Reading the surface of TnpV through one nanobody

A leucine on a helix of the target, the TnpV protein from Bacillota, is where much of the starting binder converges. The binder is a nanobody, a small single-domain antibody, and both chains are numbered straight along the sequences shown here.

Target, TnpV: MRLNRYGKLAKRYLEEYKPFKFSRLVMDGSIMDYLLDFENHLKGYANLVEIELKEKYPAPADKDSFIEQVRYLNMIQEMVDEFVMEEVKLV
Starting nanobody: QVQLQESGGGLVQAGGSLRLSCAASGSSISNAIAGWYRQAPGKQREFVAISRGDEENYAGSVKGRFTISRDNAKNTVYLQMNSLEPEDTAVYYCNVVRDAVKYWGQGTQVTVSA

In silico complex, binder last:
């Protein structure tokens, strides 16, 4: 199995900020299973955060305004990314 | 603003069960993201379970043994923990995300003896 972007974020964070934990997981042979499990958490977390944010910040009323809809979706994604980057620290 | 208080922790033998509760006050958590995290001695806090509405997700180590649920009338989130193992020993923390803000409880100790 290959890591998605959430799994890659988690791996980079683990390697950079938790090198002893990373090394132990590699030596135990459990690093890939660990990262795939954390990736699944991040994917689920990001999805739920997006839903909660869209409830708090509804889409623009003008559904025909491409510019407003894109700006909205970018804003939501930026906020989701902030929650995800904080959650990544738990890897 | 949401305040969270965990309860239901304690000492249990391996193979046993416990039900944790997280009572929320200040605001309703019915539309909120709710979750459980845990921290064992000398380890970092780790994800256990998360839910919103009908969606649930679990850490691989607890899947099939733990169930997150909630009672909106009591504004309370639960974690049913079955088939407990010594490795489940930790302080368990409730977490809520509401209105783009994270809230944490103080934690409840769960100790699983061999």
């Amino acid at each position: 199995m290959r890591l998605n972007r959430y799994g890659k974020l988690a791996k980079r964070y683990l390697e950079e900020y938790k090198p002893f934990k990373f090394s132990r997981l590699v030596m135990d042979g459990s690093i890939m299973d660990y990262l795939l499990d954390f990736e699944n958490h991040l994917k689920g977390y990001a999805n739920l955060v997006e839903i909660e944010l869209k409830e708090k910040y509804p889409a623009p009323a003008d559904k025909d305004s491409f510019i407003e809809q894109v700006r909205y979706l970018n804003m939501i994604q930026e906020m989701v990314d902030e929650f995800v980057m904080e959650e990544v620290k738990l890897v | 603003q949401v305040q969270l208080q965990e309860s239901g922790g304690g000492l249990v033998q391996a193979g046993g069960s416990l039900r944790l509760s997280c009572a929320a006050s200040g605001s309703s958590i019915s539309n909120a993201i709710a979750g459980w995290y845990r921290q064992a001695p000398g380890k970092q806090r780790e994800f256990v379970a998360i839910s919103r509405g009908d969606e649930e997700n679990y850490a691989g180590s607890v899947k099939g043994r733990f169930t997150i649920s909630r009672d909106n009338a009591k504004n309370t989130v639960y974690l049913q923990m079955n088939s407990l193992e010594p490795e489940d020993t930790a302080v368990y923390y409730c977490n809520v995300v509401r209105d783009a803000v994270k809230y944490w409880g103080q934690g409840t100790q769960v100790t699983v003896s061999a």

That leucine is the target's Leu48. In the starting design, the binder's Ile33, Ile50, Arg52 and Glu55 all pack against it. Around it lies a mixed surface: nonpolar Val49 and Phe83, acidic Asp37, Glu52, Glu55 and Glu87, and basic Lys56. The binder's Asn57 and Gly60 hold one edge, at Asn40 and Asp37, while its third loop (CDR3) covers Phe83, Glu52 and Lys56. All structures and changes in binding described here are computed, not measured.

1. What happens when the second loop (CDR2) and its border take p.Asn57Phe + p.Tyr58Leu while CDR3 takes p.Arg98Ala? The trio is predicted to impair binding, so the starting design remains the best design so far. Asn57 hydrogen-bonds to the target's Asn40, both side chain and backbone; Phe57 instead packs on Gly44 and Leu48. Tyr58 lies only lightly against Asp37 and Asn40, and Leu58 finds no lasting partner. Residue 98 grazes Glu52 either way, and the backbone of Asp99 gains a hydrogen bond to Lys56. Losing the polar link to Asn40 may be part of the cost, but three swaps together cannot settle it.

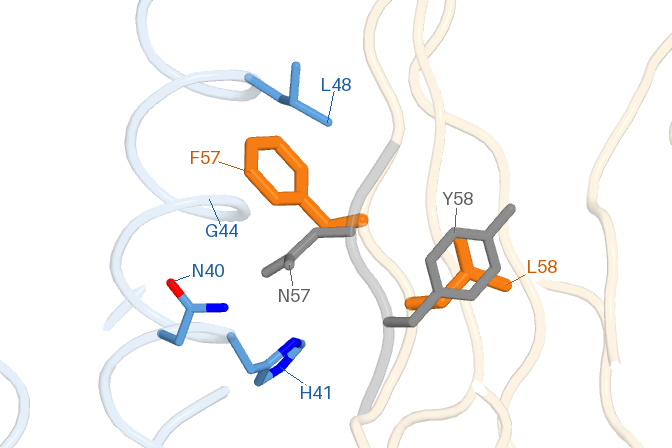
Close-up of p.Asn57Phe + p.Tyr58Leu, with the old side chains in gray, the new ones in orange and the target's Asn40, His41, Gly44 and Leu48 in blue. Only one of the repeated predictions is pictured each time, with dashes for its possible hydrogen bonds; the description keeps to bonds found in a majority of the models.

2. How does CDR3 respond to p.Asp99Asn + p.Ala100Gly + p.Lys102Arg? Computed binding goes down, and the starting design stays in place. Asn99 still packs on the target's Lys56, and its backbone bonds to both Glu52 and Lys56. Ala100 and Lys102 both pack on Phe83 beforehand; Gly100 makes only slight contacts, and Arg102 keeps its salt bridge with Glu87 and adds a hydrogen bond to Tyr45 but leaves Phe83. Less nonpolar cover over Phe83 is a plausible reason, though the swaps are not separated.

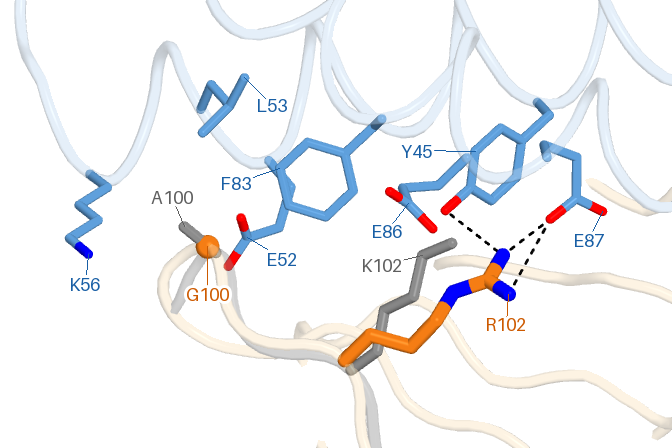
Close-up of p.Ala100Gly + p.Lys102Arg beside the target's Tyr45, Glu52, Leu53, Lys56, Phe83, Glu86 and Glu87.

3. What does p.Asn57Asp, alone, do at the edge of CDR2? It is predicted to diminish binding by a large margin, and the swap is dropped. Asn57 had bonded to the target's Asn40; with Asp57, the model no longer settles on a trustworthy placement, so there are no new contacts to read. The two side chains are close in size, but aspartate is negatively charged. That charge is probably unwelcome near the target's acidic Asp37, which the neighboring Gly60 engages.

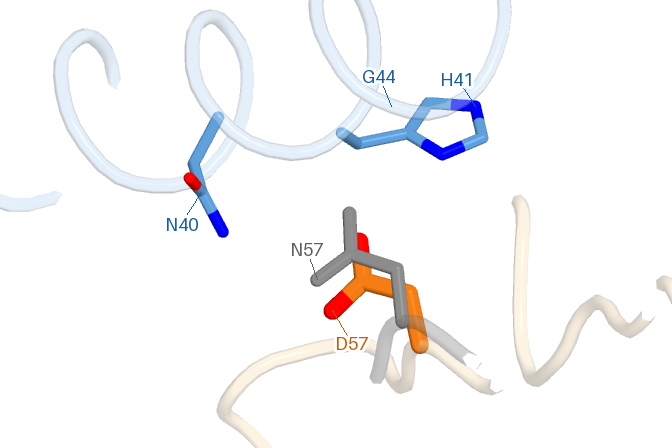
Close-up of p.Asn57Asp with the target's Asn40, His41 and Gly44.

4. And if p.Asn57Phe + p.Ala100Pro + p.Lys102Ile are made together? The modelled interface deteriorates badly, and the best design so far is still the starting one. Before the swaps, Asn57 bonds to the target's Asn40, Ala100 packs on Phe83, and Lys102 both packs on Phe83 and pairs with Glu87. Afterward the complex has no reliable arrangement. Uncharged Ile102 cannot form a salt bridge with Glu87, which may contribute, but the share of each swap is unknown.

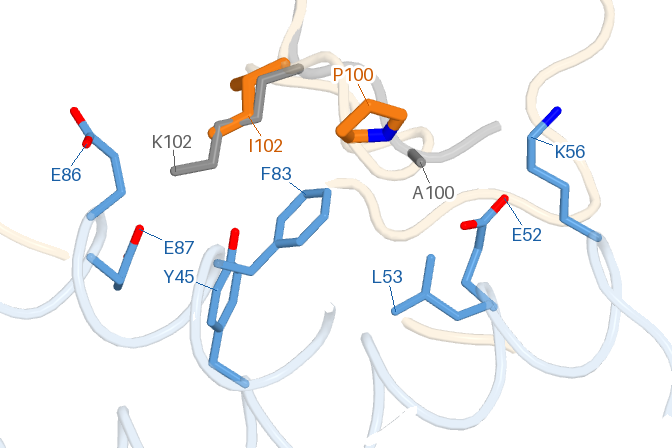
Close-up of p.Lys102Ile + p.Ala100Pro, the variant laid onto the earlier design's pose, with the target's Tyr45, Glu52, Leu53, Lys56, Phe83, Glu86 and Glu87.

5. Can position 99 of CDR3 carry a large aromatic ring, as in p.Asp99Tyr? Alone, this swap is predicted to impair binding, and Asp99 is kept. The contacts do not explain why. Tyr99 still packs on the target's Lys56, its backbone holds Glu52 and adds Lys56, and the like charge of Asp99 beside Glu52 is gone. The binder's Arg98 even gains salt bridges with the target's Glu52 and Glu55. The one listed loss is distant: the binder's Gln44 no longer packs on Lys18.

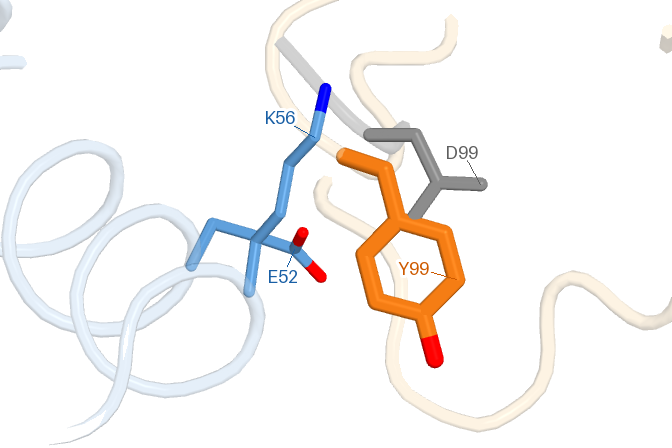
Close-up of p.Asp99Tyr with the target's Glu52 and Lys56.

6. What does p.Ile50Met change in the middle of CDR2? Computed binding goes up, and Met50 is carried forward in a new best design so far. Ile50 packs on the target's Tyr45 and Leu48; Met50 keeps both and also reaches Gly44. Because this swap stands alone, the gain belongs to it. Methionine's longer nonpolar side chain probably covers this patch more fully.

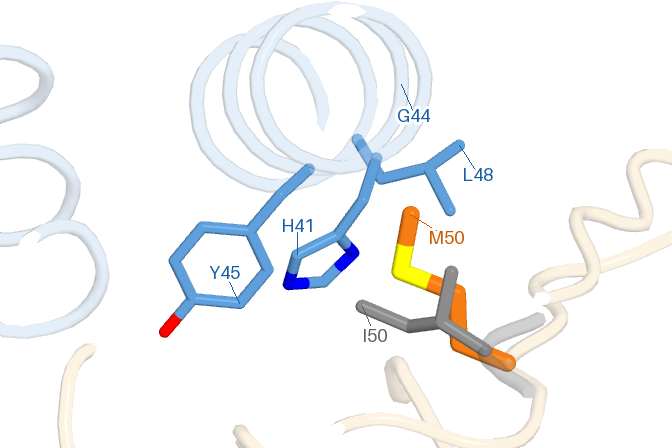
Close-up of p.Ile50Met with the target's His41, Gly44, Tyr45 and Leu48.

7. How do three loops fare with p.Ala32Gly + p.Glu55Gln + p.Val97Lys? Together they are predicted to diminish binding strongly, and none is kept. Residue 32 has no steady target contact before or after, and Gln55 packs on the target's Leu48 just as the binder's Glu55 did. The visible change is at 97, where Val97 packs on Phe83 but Lys97 only brushes Tyr45. A charged side chain probably suits that nonpolar spot poorly, though the trial does not isolate it.

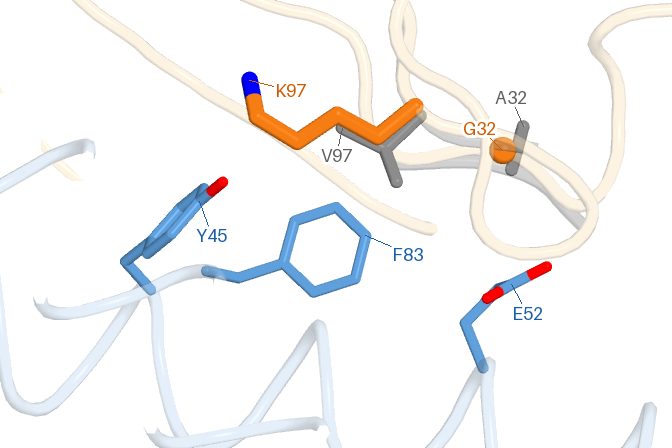
Close-up of p.Val97Lys + p.Ala32Gly with the target's Tyr45, Glu52 and Phe83.

8. What if position 50 returns to isoleucine, in p.Met50Ile + p.Arg98Tyr + p.Asp99His? The modelled interface deteriorates, and Met50 stays. Ile50 gives up the contact with the target's Gly44 while keeping Tyr45 and Leu48. Tyr98 grazes Glu52 much as Arg98 did, and His99 preserves the packing on Lys56 and the backbone bonds to Glu52 and Lys56. The shorter reach of Ile50 may explain some of the loss, in line with trial 6.

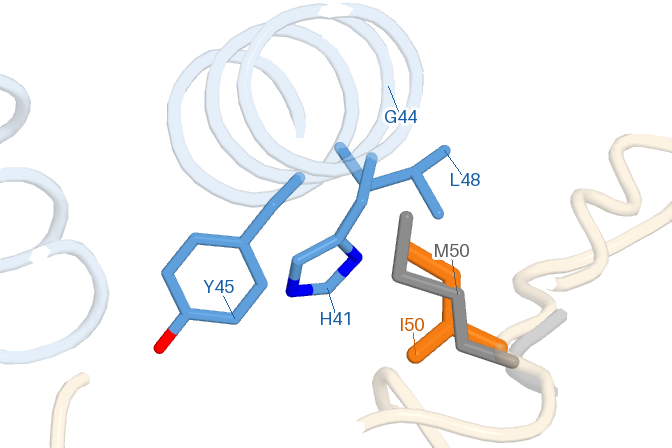
Close-up of p.Met50Ile with the target's His41, Gly44, Tyr45 and Leu48.

9. Does the interface accept p.Ile33Leu + p.Arg98Leu + p.Asp99Lys? Computed binding goes down sharply, and the best design so far is unchanged. Leu33 keeps the target's Leu48 and picks up Tyr45 but loses Val49, while Leu98 stays in light touch with Glu52. Lys99 keeps its backbone bonds and its packing on Lys56, and the binder's Arg52 gains a salt bridge with the target's Glu52. Setting one lysine against another likely brings charge repulsion, a possible part of the loss.

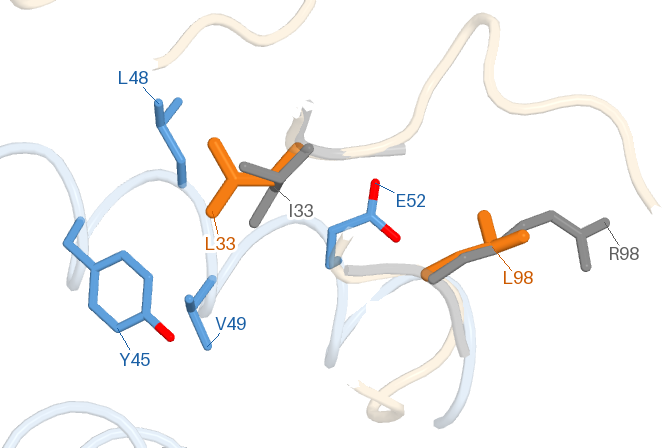
Close-up of p.Ile33Leu + p.Arg98Leu with the target's Tyr45, Leu48, Val49 and Glu52.

10. What do larger side chains bring in p.Asn31Thr + p.Ala59Thr + p.Ala100Tyr? The set is predicted to impair binding greatly, and it is not carried forward. Yet the contact list grows. Thr59 hydrogen-bonds to the target's Asp37, and Tyr100 trades packing on Lys56 for Leu53, Met79 and Phe83, plus a hydrogen bond to Glu82. Asp99 and Lys102 gain salt bridges with Lys56 and Glu87. Thr31 merely keeps a light touch on Glu52. These contacts leave the poor result unexplained.

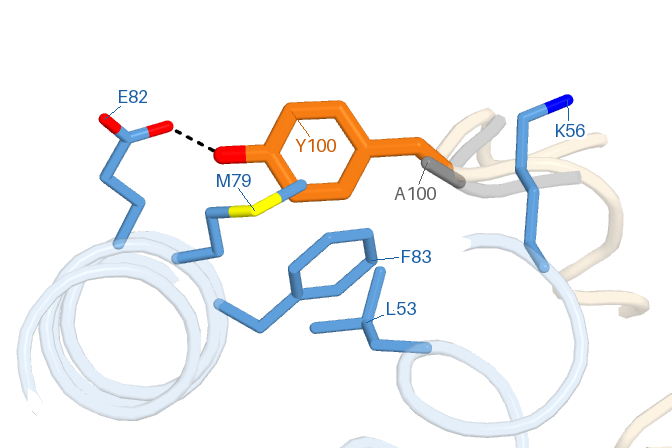
Close-up of p.Ala100Tyr with the target's Leu53, Lys56, Met79, Glu82 and Phe83.

11. What follows when side chains are trimmed or made more polar, in p.Asn31Ser + p.Ile33Thr + p.Val97Ala? The modelled interface deteriorates severely, and the best design so far holds. Ile33 had packed on the target's Leu48 and Val49, and Val97 on Phe83, while Asn31 was only near Glu52 and Glu55. No dependable placement remains after the swaps. Thr33 and Ala97 both offer less nonpolar surface, which may be the trouble.

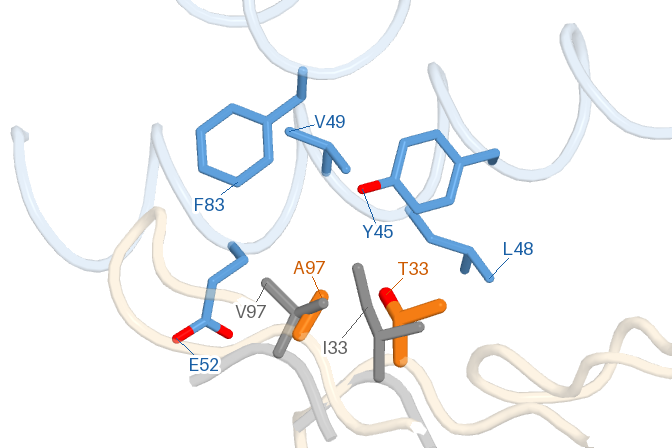
Close-up of p.Ile33Thr + p.Val97Ala with the target's Tyr45, Leu48, Val49, Glu52 and Phe83.

12. How does the binder take p.Ser51Pro + p.Arg52Ile + p.Ala100Ile? The swaps are predicted to diminish binding by a wide margin, and all three are left behind. Previously the binder's Ser51 lay lightly on the target's Leu48, Arg52 packed on Leu48 and Ile51 and paired with Glu55, and Ala100 packed on Lys56. The model finds no convincing arrangement for the new trio, so neither the contacts nor the grouping shows which swap matters.

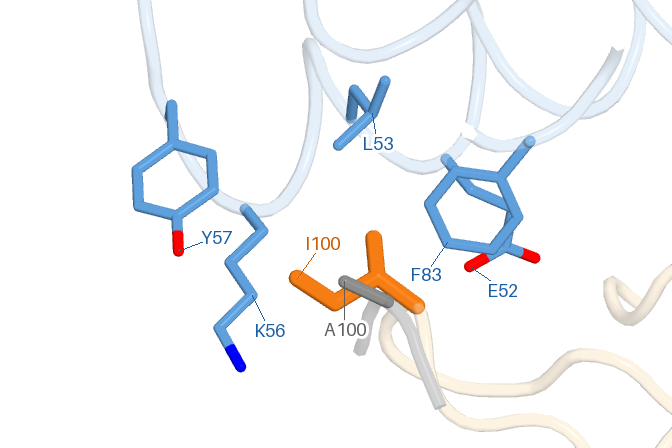
Close-up of p.Ala100Ile with the target's Glu52, Leu53, Lys56, Tyr57 and Phe83.

13. What comes of p.Asn57Thr + p.Asp99Lys + p.Ala100Glu? Computed binding goes down heavily, and the best design so far survives again. The earlier links were Asn57 to the target's Asn40, the backbone of Asp99 to Glu52 and Lys56, and Ala100 against Lys56. Afterward their positions cannot be modelled with confidence. As in trial 9, Lys99 would bring positive charge toward the target's Lys56, a likely but unisolated handicap.

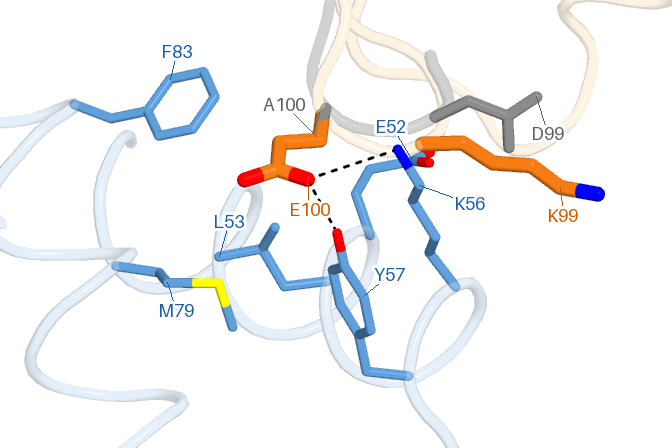
Close-up of p.Ala100Glu + p.Asp99Lys with the target's Glu52, Leu53, Lys56, Tyr57, Met79 and Phe83.

14. What changes with p.Glu55Tyr + p.Ala59Thr + p.Asp99Gln? The modelled interface improves, and all three swaps enter the new best design so far. Tyr55 packs on the target's Leu48, as the binder's Glu55 did. Thr59 hydrogen-bonds to Asp37, where Ala59 had only slight contact. The backbone of Gln99 keeps Lys56 but releases Glu52, while the backbone of Ile33 gains a bond to Glu52. The new link from Thr59 may help, but it also appears in trial 10, so it is not sufficient alone.

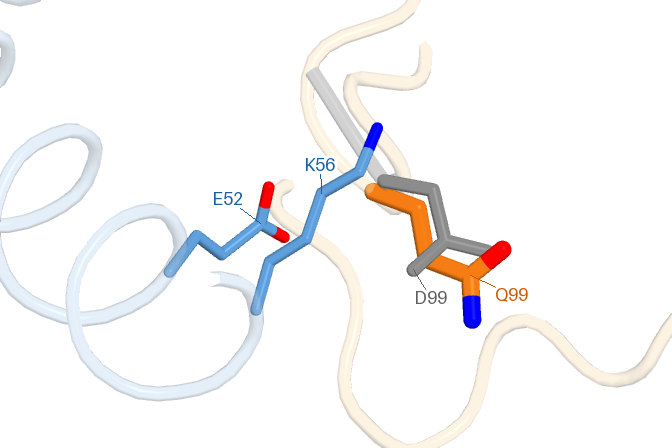
Close-up of p.Asp99Gln with the target's Glu52 and Lys56.

15. Would a still larger aromatic serve at position 55, as in p.Tyr55Trp? This single swap is predicted to impair binding strongly, and Tyr55 stays. Trp55 keeps the target's Leu48 and adds Gly44, but Met50 loses its packing on Gly44 and the backbone of Ile33 loses its bond to Glu52. Tryptophan's bulk probably disturbs its neighbors more than its extra contact repays.

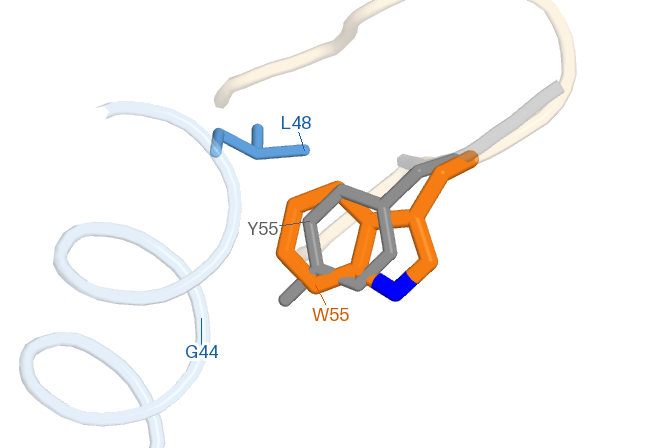
Close-up of p.Tyr55Trp with the target's Gly44 and Leu48.

16. And p.Arg52Asn + p.Tyr55Ile + p.Val97Ile? Together they are predicted to boost binding, and they join the best design so far. Asn52 keeps packing on the target's Leu48 but gives up Arg52's salt bridges with Glu52 and Glu55. Ile55 still packs on Leu48, and Ile97 covers Tyr45 as well as Phe83. Two hydrogen bonds also go: Ile33's backbone to Glu52, and Asn57 to Asn40. The larger nonpolar side chain of Ile97 may help offset these losses, though its share is not isolated.

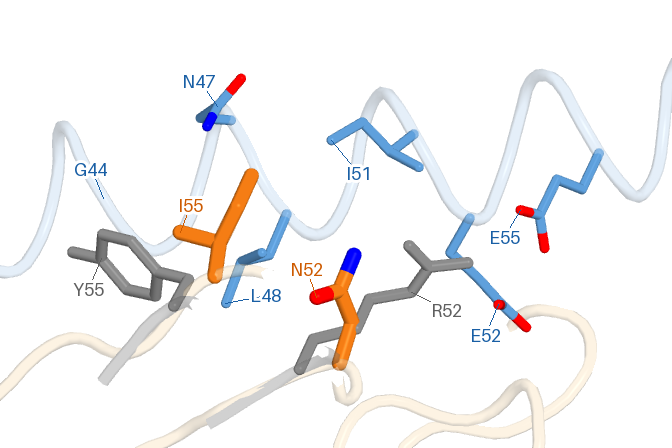
Close-up of p.Arg52Asn + p.Tyr55Ile with the target's Gly44, Asn47, Leu48, Ile51, Glu52 and Glu55.

17. What happens with p.Ile33Leu + p.Met50Ile + p.Asn57Gln? Computed binding goes down, and these swaps are not adopted. Leu33 keeps the target's Leu48 and Val49 but loses Glu52; Ile50 matches Met50's contacts with Tyr45 and Leu48. Gln57 bonds to the backbone of Asn40 and packs on His41, and the binder's Gln44 gains packing on Lys18. Meanwhile, Thr59 and the backbone of Gly60 both lose their hydrogen bonds to Asp37, a plausible reason for the decline.

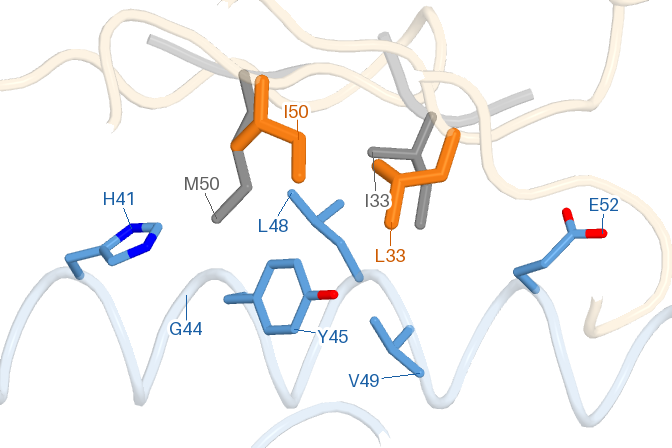
Close-up of p.Ile33Leu + p.Met50Ile with the target's His41, Gly44, Tyr45, Leu48, Val49 and Glu52.

The overall best is the design reached in trial 16, predicted to bind far better than the start. It carries Met50, Asn52, Ile55, Thr59, Ile97 and Gln99.

Final nanobody: QVQLQESGGGLVQAGGSLRLSCAASGSSISNAIAGWYRQAPGKQREFVAMSNGDIENYTGSVKGRFTISRDNAKNTVYLQMNSLEPEDTAVYYCNVIRQAVKYWGQGTQVTVSA

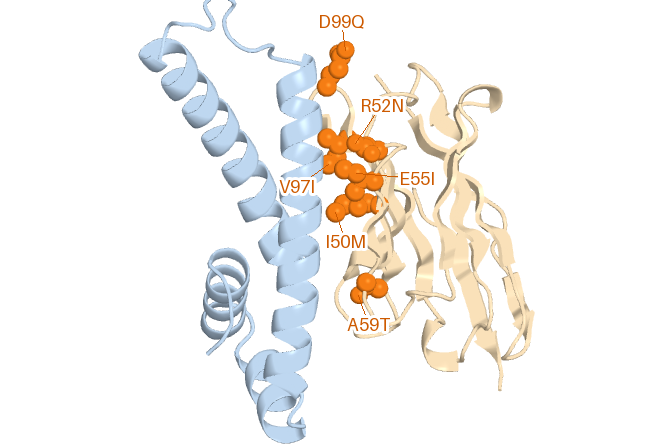
The whole final complex, with the target in pale blue, the binder in pale orange and the side chains that differ from the start as orange spheres.

What does this target want from a binder? The predictions favor a nonpolar center on the target's Leu48, with Ile33, Met50 and Ile55 around it. Methionine at 50 has the clearest support, since it gains alone and both sets that restore isoleucine lose. At 55, isoleucine and tyrosine each appear in an improving set, but tryptophan alone is costly. Leucine or threonine at 33 appears only in losing sets.

Over Phe83, the predictions favor isoleucine at 97; lysine and alanine there belong to strongly losing sets. Ala100 and Lys102 are best left alone, as every set that alters either one loses. The same holds for Arg98, though its own role is never isolated.

At the Asp37 edge, Thr59 and the backbone of Gly60 supply hydrogen bonds in the final model. Asn57 is worth keeping and aspartate there worth avoiding, even though the final design does without the bond to Asn40. Asn52 is acceptable despite losing Arg52's salt bridges. Near Glu52 and Lys56, glutamine at 99 is favored as part of a set; tyrosine loses alone, and lysine appears only in strongly losing sets. More contacts do not guarantee a better prediction: the nonpolar center and the polar edge have to fit together.